# Fitting a minibinder to the ribosomal processing protease Prp

How can a binder cover exposed backbone and nonpolar patches while satisfying the charged and polar groups scattered among them? That is the problem posed by this site on the ribosomal processing cysteine protease Prp from Bacillales. All structures and binding outcomes here come from computation, not measurement.

Target sequence: MIDVTISRNEAGLIHSFSISGHALFADRGKDIVCAGASAISVGAINAIHEMTGVVPETEIDYEEGLLRCVIPENLPAQEQEKIQVLLNGMYFQLKTIEEEYGRHIRITFKKQEVE

Starting binder: SKEERFREWRAVMTELAAAKVVLVAEYNDGEISLEEVERRLEEILEKHRESSSYKEGEAMANFFLAMLRAQEAQ

Predicted structure:
């Protein structure tokens, strides 16, 4: 199972996302979903940089096969708006895969628990 | 600089992400073996040997290969 987590901040804006999976329990077809999810997520990160100049925080953990991306805080409103369009676009592209291959990929939304 | 490190990250990750799409298609069509997938990923990583993102690229490639190895063992 490839797990996509998309986190929204208190304002409802996507603040970060992560993609992870367990290679040792791969079912047939998981390789295709992994390749597609990587292309969509890396492509979204590239587009953010190309279209806004913003450099997000990125991390890959080789033990868990984790890609994590965090958007900087306090961005100009114009750049934040562009990033939200790109990240929501990424979500709908990943959702297209989930609809056809739901046993290989799962998308979960989280929000910060701040009181 | 932060910008330079990120450009290096993009170069590695973009090439690997694109390669995975092509390699998974050729592998599943029976056109190449798992050994050939590994060799082609190693060639890409070698191009980025001096990159500040080499370790992250290696992690991405190794995860993909581990997944393919697990599928083949079934």
């Amino acid at each position: 199972m490839i797990d996509v987590t998309i986190s929204r901040n208190e304002a409802g804006l996507i603040h970060s996302f992560s993609i992870s999976g367990h290679a040792l329990f791969a079912d047939r077809g998981k390789d295709i979903v992994c390749a597609g999810a990587s292309a969509i997520s890396v492509g979204a990160i590239n587009a953010i940089h190309e279209m806004t100049g913003v450099v997000p925080e990125t991390e890959i953990d080789y033990e868990e096969g984790l890609l994590r991306c965090v958007i900087p805080e306090n961005l100009p409103a114009q750049e934040q708006e562009k990033i939200q369009v790109l990240l929501n676009g990424m979500y709908f592209q990943l959702k297209t895969i989930e609809e056809e291959y739901g046993r290989h990929i799962r998308i979960t939304f989280k929000k910060q628990e701040v009181e | 600089s932060k910008e330079e490190r990120f450009r290096e990250w993009r170069a590695v990750m973009t090439e690997l992400a694109a390669a995975k799409v092509v390699l998974v298609a050729e592998y599943n069509d029976g056109e190449i073996s798992l050994e050939e997938v590994e060799r082609r990923l190693e060639e890409i990583l070698e191009k980025h040997r001096e990159s500040s993102s080499y370790k992250e690229g290696e992690a991405m490639a190794n995860f993909f290969l581990a997944m393919l190895r697990a599928q083949e063992a079934q």

The 74-residue minibinder faces the target with its first and third helices. Each design is compared with the parent sequence, meaning the best binder so far. Edits always refer to the binder.

## 1. Design p.Ala17Leu

What happens when p.Ala17Leu enlarges a small side chain on helix 1?

Prediction: The design ranks lower. Alanine touches target Val42, and leucine also reaches Ser38 and Ala39. However, binder Trp9 loses target Leu67, and binder Arg10 loses its hydrogen bond to target Asn46. The branched side chain may nudge the helix out of position.

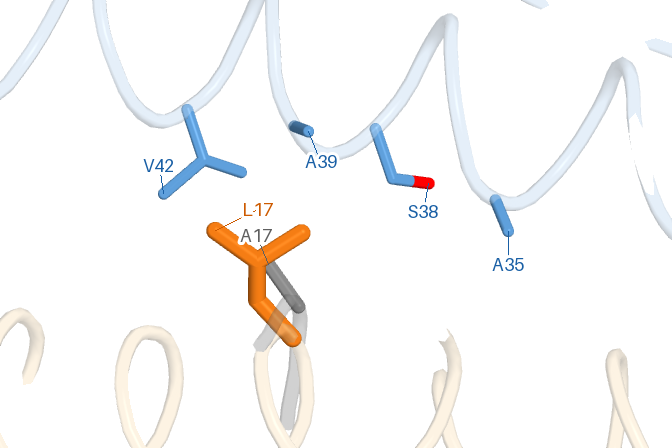
Edit p.Ala17Leu beside target Ser38, Ala39 and Val42, with the old side chain gray, the new one orange and target residues blue. These views use one predicted model apiece and draw its polar contacts as dashes; the text follows the consensus of the predictions, so the two can differ.

## 2. Design p.Arg10Ile + p.Met13Trp + p.Gln74Phe

How does the binder respond to p.Arg10Ile + p.Met13Trp + p.Gln74Phe?

Prediction: The predicted effect is strongly negative. In the parent sequence, Arg10 bonds with target Asn46, His49 and Glu50, Met13 lies against target Val42 and Ile60, and the terminal Gln74 bonds to target Ala26's backbone. The variant cannot be placed reliably. Lost polar contacts or crowding by tryptophan could be responsible.

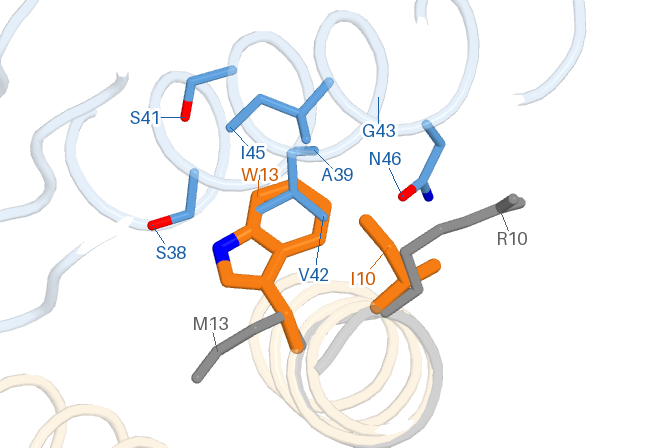
Edits p.Arg10Ile + p.Met13Trp overlaid on the parent's pose, near target Val42, Ile45 and Asn46.

## 3. Design p.Tyr27Phe

Does removing a hydroxyl from helix 1 with p.Tyr27Phe matter?

Prediction: Predicted binding is essentially unchanged. Tyrosine only grazes target Asp31 and phenylalanine finds no lasting partner, so the hydroxyl probably contributes little. The parent sequence keeps tyrosine.

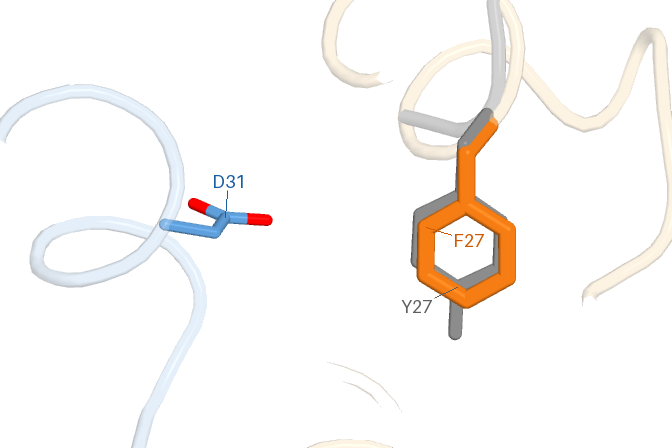
Edit p.Tyr27Phe with target Asp31.

## 4. Design p.Met67Ile

On helix 3, what follows when p.Met67Ile exchanges a flexible side chain for a branched one?

Prediction: This design ranks higher and becomes the parent sequence. Isoleucine meets the same target residues as methionine: Ala23, Lys30, Asp31 and Cys34. Nearby, binder Phe64 now touches target Asp31, and binder Gln71 gains a hydrogen bond to target Lys30's backbone. A stiffer nonpolar side chain may fill this space while helping its neighbors settle.

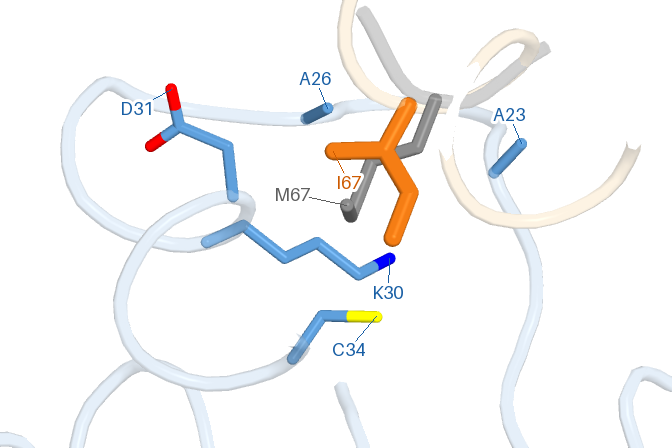
Edit p.Met67Ile among target Ala23, Lys30, Asp31 and Cys34.

## 5. Design p.Lys20Tyr

What does an aromatic ring do on helix 1 in p.Lys20Tyr?

Prediction: The ranking stays about level, and the edit is not kept. Lysine rests on target Ala35 and hydrogen-bonds to Ser38. Tyrosine gives up that bond but spreads across target Asp31, Cys34 and Ala35. Along with shifts elsewhere, these gains and losses seem to cancel.

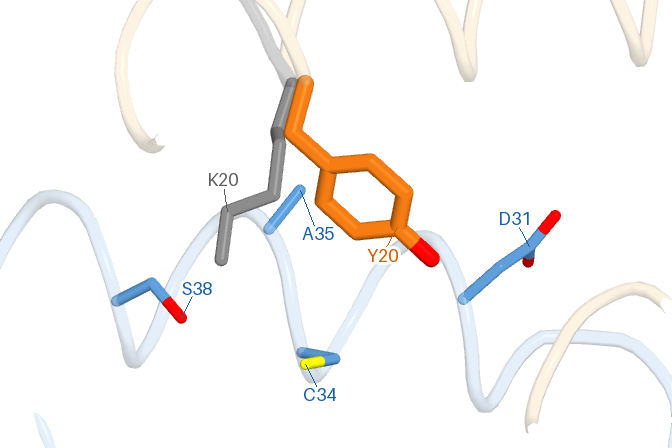
Edit p.Lys20Tyr near target Asp31, Cys34, Ala35 and Ser38.

## 6. Design p.Val24Arg + p.Phe64Lys + p.Gln71Val

Where does p.Val24Arg + p.Phe64Lys + p.Gln71Val, which alters both contacting helices, rank?

Prediction: It ranks far lower. All the original residues touch target Asp31, and binder Gln71 also hydrogen-bonds to it. Although the new positive charges might seem suited to an aspartate, no dependable complex emerges. Charge attraction apparently cannot replace the packing and hydrogen bonds, though no single edit can be blamed.

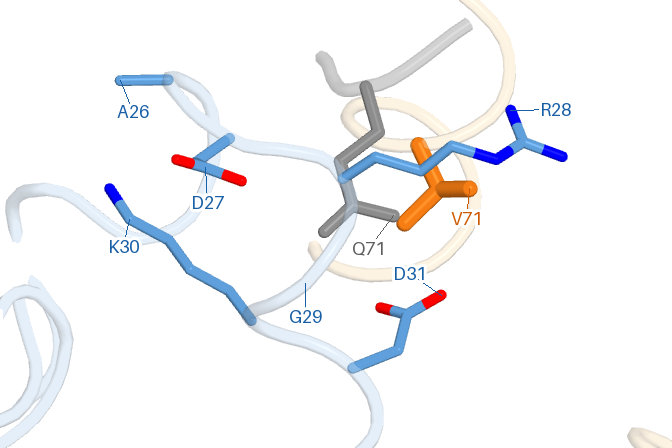
Edit p.Gln71Val beside the target stretch from Ala26 to Asp31.

## 7. Design p.Met13Asp + p.Tyr27His + p.Gln71Arg

What is the effect of p.Met13Asp + p.Tyr27His + p.Gln71Arg?

Prediction: Predicted binding is greatly reduced, and the binder's placement is uncertain. Aspartate puts a charge where methionine met nonpolar target Val42 and Ile60, while arginine may not reproduce glutamine's bonds to target Lys30 and Asp31. Both are plausible causes, but the peripheral histidine cannot be excluded.

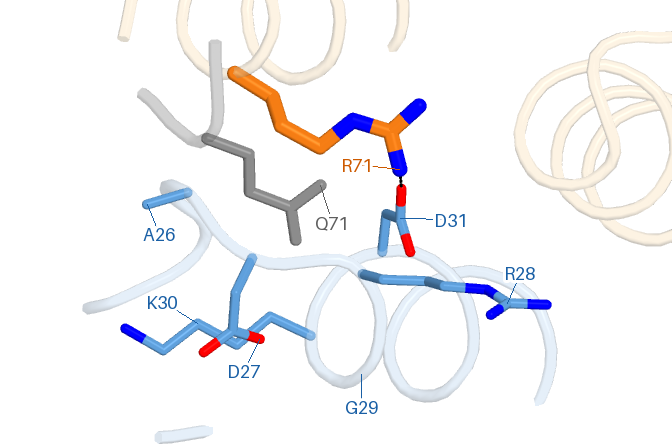
Edit p.Gln71Arg near target Ala26, Asp27, Lys30 and Asp31.

## 8. Design p.Val24Gly

How does removing a helix 1 side chain with p.Val24Gly play out?

Prediction: The predicted effect is negative. Valine covers target Asp31, Ile32 and Ala35, whereas glycine maintains no contact. The lost packing probably explains the drop, and glycine's flexibility may also loosen the helix.

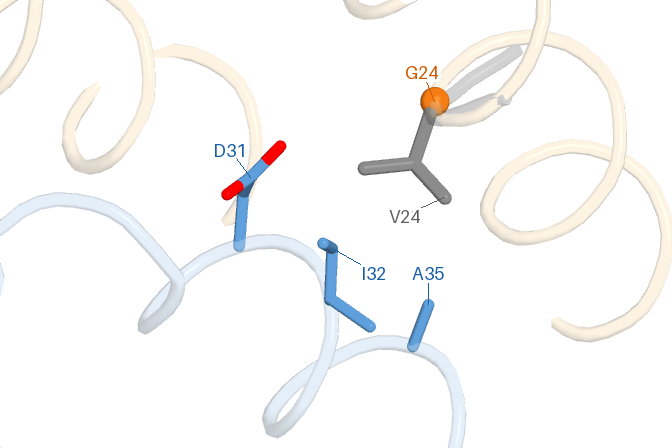
Edit p.Val24Gly opposite target Asp31, Ile32 and Ala35.

## 9. Design p.Ala59Val + p.Ile67Asp + p.Gln71Asn

What comes of reworking helix 3 with p.Ala59Val + p.Ile67Asp + p.Gln71Asn?

Prediction: The design ranks far below the parent sequence. Aspartate forms a salt bridge with target Lys30 but loses isoleucine's contacts with Asp31 and Cys34. Asparagine still hydrogen-bonds to target Asp31, without glutamine's packing, and valine adds target Ile60. Binder Phe63 also loses target Gly21 and His22. Stripping water from the new aspartate may cost more than its salt bridge repays, although the edits are not separated here.

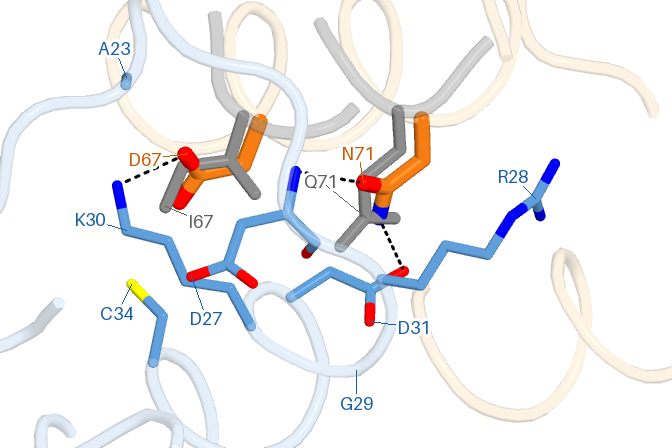
Edits p.Ile67Asp + p.Gln71Asn among target Ala23, Asp27, Lys30, Asp31 and Cys34.

## 10. Design p.Thr14Met

Does p.Thr14Met, a longer and less polar side chain on helix 1, shift the ranking?

Prediction: The predicted effect is about neutral, so threonine stays. Its hydrogen bond to target Asn46 gives way to methionine's packing against Val42 and Asn46, apparently an even trade.

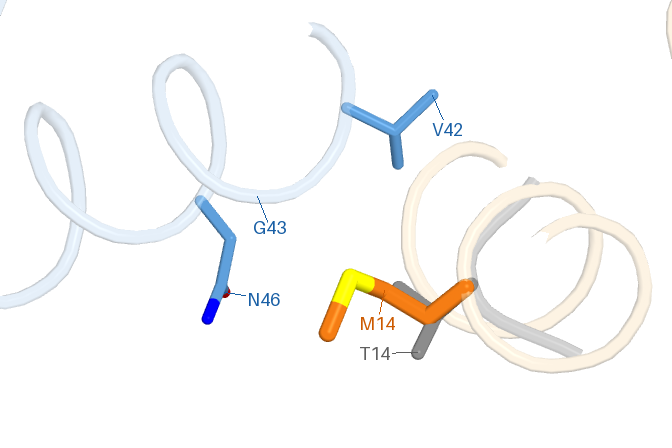
Edit p.Thr14Met beside target Val42, Gly43 and Asn46.

## 11. Design p.Arg10Gln

What happens when p.Arg10Gln replaces a charge on helix 1 with a neutral amide?

Prediction: Predicted binding is improved, and the edit joins the parent sequence. Glutamine keeps the hydrogen bond to target Asn46 while giving up arginine's bond to His49 and salt bridge with Glu50. Binder Trp9 gains contact with target Val42. The contacts alone do not explain the gain, but a shorter side chain may let the helix sit more comfortably.

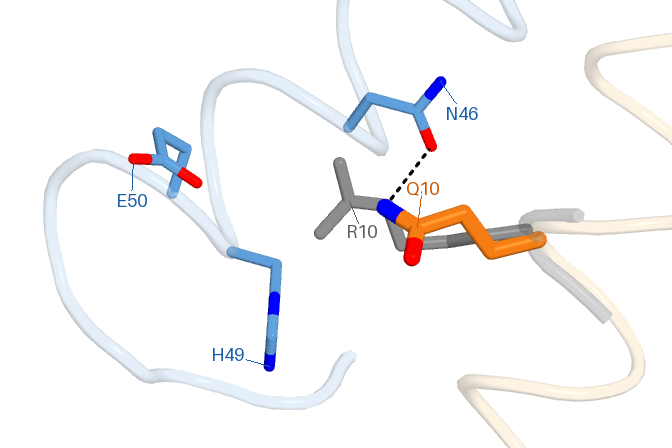
Edit p.Arg10Gln with target Asn46, His49 and Glu50.

## 12. Design p.Glu3Pro

Near the start of helix 1, how does p.Glu3Pro fare?

Prediction: It ranks much lower. Glutamate hydrogen-bonds to target His49, while proline has no persistent partner. Binder Gln10 also loses its bond to target Asn46, as does distant binder Gln71 to target Lys30's backbone. Proline restricts the backbone and may alter how the whole binder is seated.

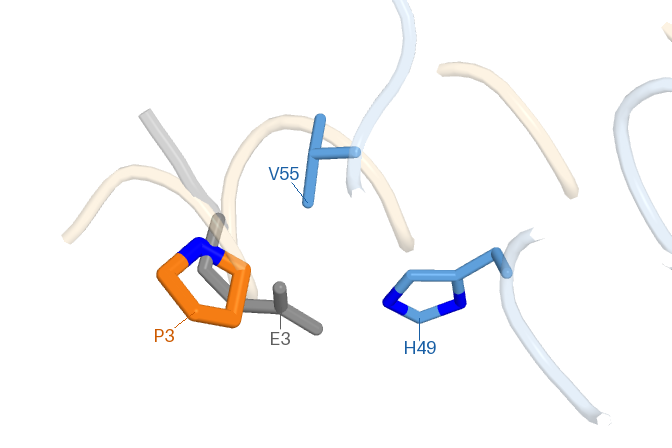
Edit p.Glu3Pro near target His49 and Val55.

## 13. Design p.Ala59Val

What does p.Ala59Val do on its own?

Prediction: Predicted binding is about unchanged, and alanine is retained. Valine turns glancing contacts into packing against target Ile60 and Tyr62, to no evident benefit. This suggests that the other edits drove the fall in design 9, though the parent sequence has since changed.

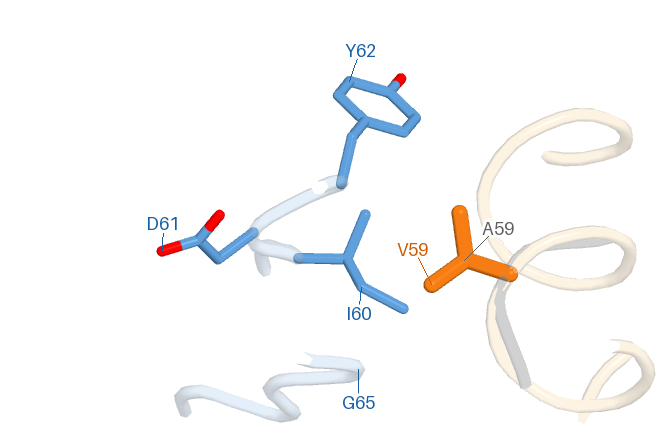
Edit p.Ala59Val beside target Ile60, Tyr62 and Gly65.

## 14. Design p.Phe63Lys

How does exchanging a helix 3 ring for a charged chain, p.Phe63Lys, affect the design?

Prediction: Predicted binding is reduced. Phenylalanine lies across target Gly21, His22, Ala23, Cys34, Glu64 and Gly65. Lysine retains only the glycines, adding a hydrogen bond to the backbone of Gly65. A flat ring probably covers this surface, rich in small residues, better than a narrow chain can.

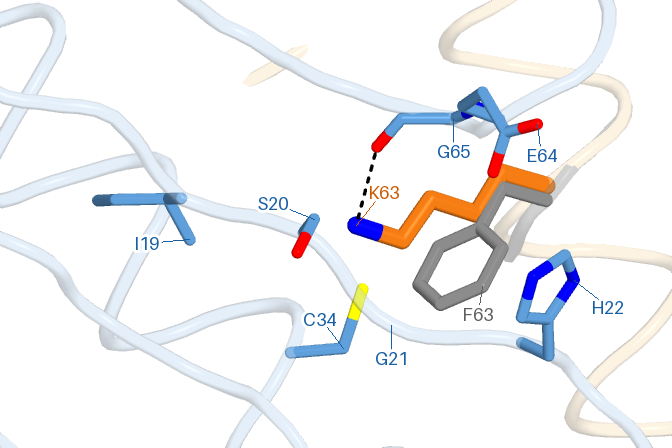
Edit p.Phe63Lys among target Gly21, His22, Cys34 and Gly65.

## 15. Design p.Gln71Lys

What results from placing a positive charge late in helix 3 with p.Gln71Lys?

Prediction: The design ranks lower. Lysine makes a salt bridge with target Asp31 but loses glutamine's bonds to the backbone of Lys30 and Asp31, along with its packing against Ala26 and Asp27. Fit appears to count for more here than opposite charge.

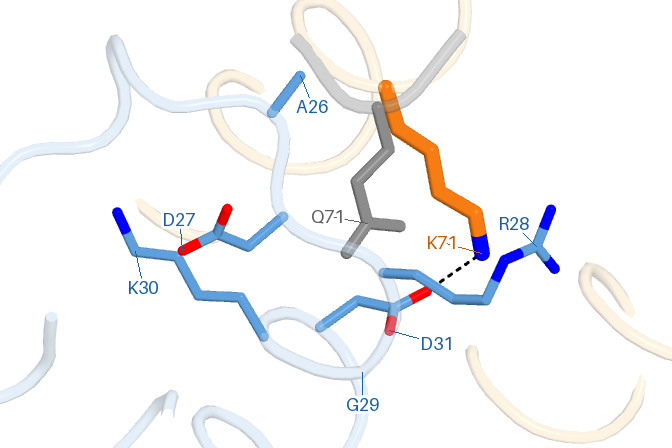
Edit p.Gln71Lys with target Ala26, Asp27, Lys30 and Asp31.

## 16. Design p.Phe64Tyr

Does adding a hydroxyl on helix 3 through p.Phe64Tyr make a difference?

Prediction: Its predicted effect is negative. Both rings touch target Asp31 and Cys34, so the local contacts offer no explanation, though binder Val21 loses target Ala35. The hydroxyl may be partly buried without a bonding partner.

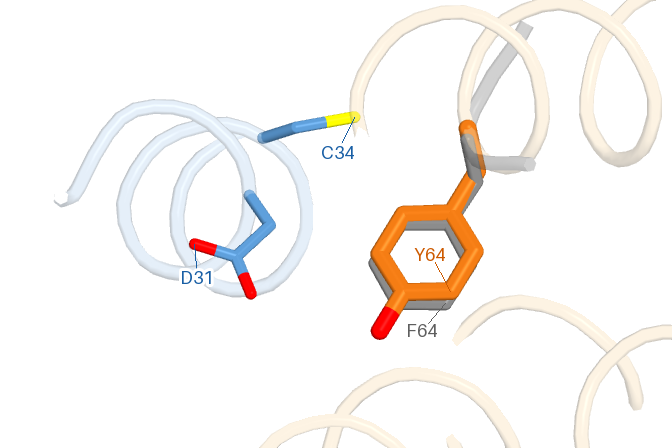
Edit p.Phe64Tyr next to target Asp31 and Cys34.

## 17. Design p.Lys2Leu + p.Phe6Val + p.Ala17Glu

How does helix 1 respond to p.Lys2Leu + p.Phe6Val + p.Ala17Glu?

Prediction: Predicted binding is sharply reduced, with no trustworthy arrangement to inspect. In the parent sequence, Lys2 touches target Val55, Phe6 nestles among target Ile45, His49, Val55 and Pro56, and Ala17 faces target Ser38 and Val42. Valine may leave a gap and glutamate may bury a charge, but their shares are unknown.

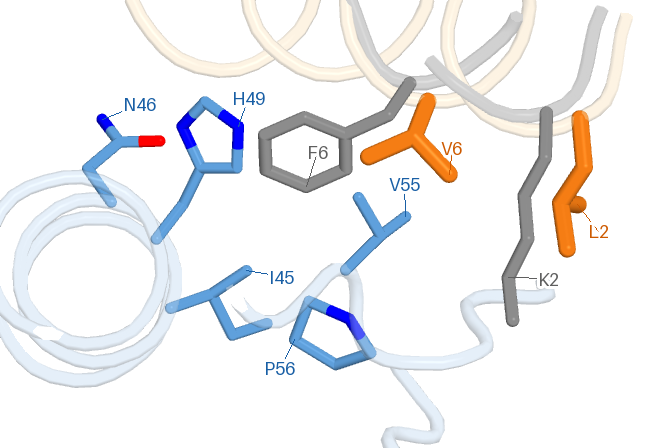
Edits p.Lys2Leu + p.Phe6Val overlaid on the parent's pose, near target Ile45, His49, Val55 and Pro56.

## 18. Design p.Ala17Met

What happens with a long, unbranched side chain in p.Ala17Met?

Prediction: The design ranks about level with the parent sequence and is not adopted. Methionine adds target Ala39 to alanine's Ser38 and Val42, while binder Trp9 and Met13 lose target Val42. Its flexibility may let it fit more easily than leucine, yet the extra bulk brings no net gain.

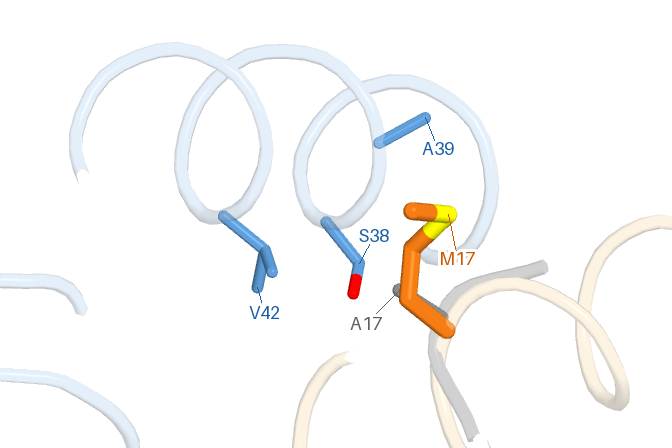
Edit p.Ala17Met against target Ser38, Ala39 and Val42.

## 19. Design p.Ser53Arg + p.Glu56Gln + p.Gln71Glu

What follows when p.Ser53Arg + p.Glu56Gln + p.Gln71Glu redistributes charge along helix 3 and the preceding loop?

Prediction: The predicted effect is positive, and all three edits are carried forward. Serine had no regular partner, whereas arginine forms a salt bridge with target Glu59. Binder Gln56 touches target Ile60, as glutamate did. Binder Glu71 lies against target Arg28 and Asp31, losing glutamine's hydrogen bonds and bringing like charges together at Asp31. The new salt bridge may outweigh that repulsion, but no edit can be credited alone.

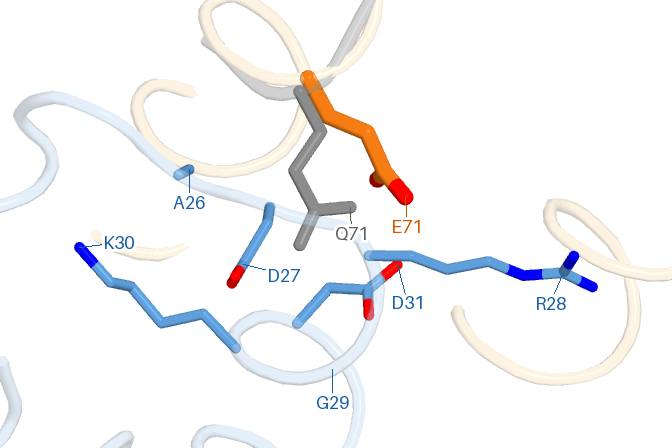
Edit p.Gln71Glu near target Arg28, Lys30 and Asp31.

## What this target wants from a binder

The best design overall is design 19, which carries p.Arg10Gln + p.Ser53Arg + p.Glu56Gln + p.Met67Ile + p.Gln71Glu. It ranks far higher than the starting binder, and its interface is predicted with confidence.

Final binder: SKEERFREWQAVMTELAAAKVVLVAEYNDGEISLEEVERRLEEILEKHRESSRYKQGEAMANFFLAILRAEEAQ

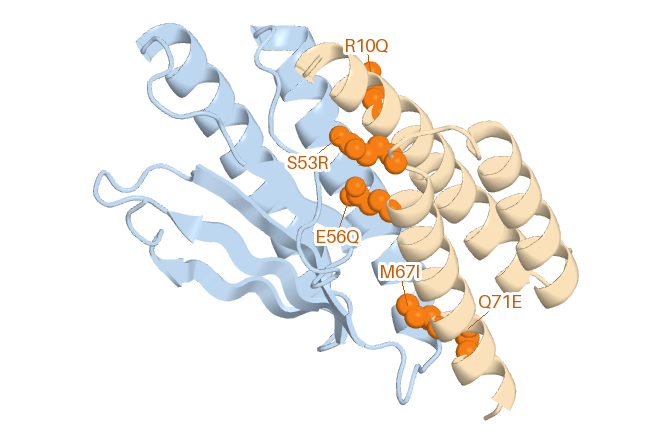
The final complex, with the target pale blue, the binder pale orange and side chains that differ from the start as orange spheres.

The predictions favor a nonpolar core spanning both helices. On binder helix 3, this means phenylalanine at 63 over target Gly21 to Ala23, phenylalanine at 64 by target Cys34, and isoleucine at 67. On helix 1, the aromatic Phe6 and Trp9 cover the patch around target Ile45, although neither is tested alone. Binder Val24 supplies compact packing, and alanine suffices at 17.

Around that core, the predictions favor well-placed polar groups: binder Glu3 toward target His49 and binder Gln10 toward target Asn46. Binder Arg53, Gln56 and Glu71 are supported only as a set. At 71, glutamine is preferred to lysine despite the neighboring target aspartate.

The binder substitutions to avoid, by these predictions, are proline at 3, leucine at 17, glycine at 24, lysine at 63 or 71, and tyrosine at 64. Combinations that put charge into nonpolar packing positions also rank poorly, even when a salt bridge forms.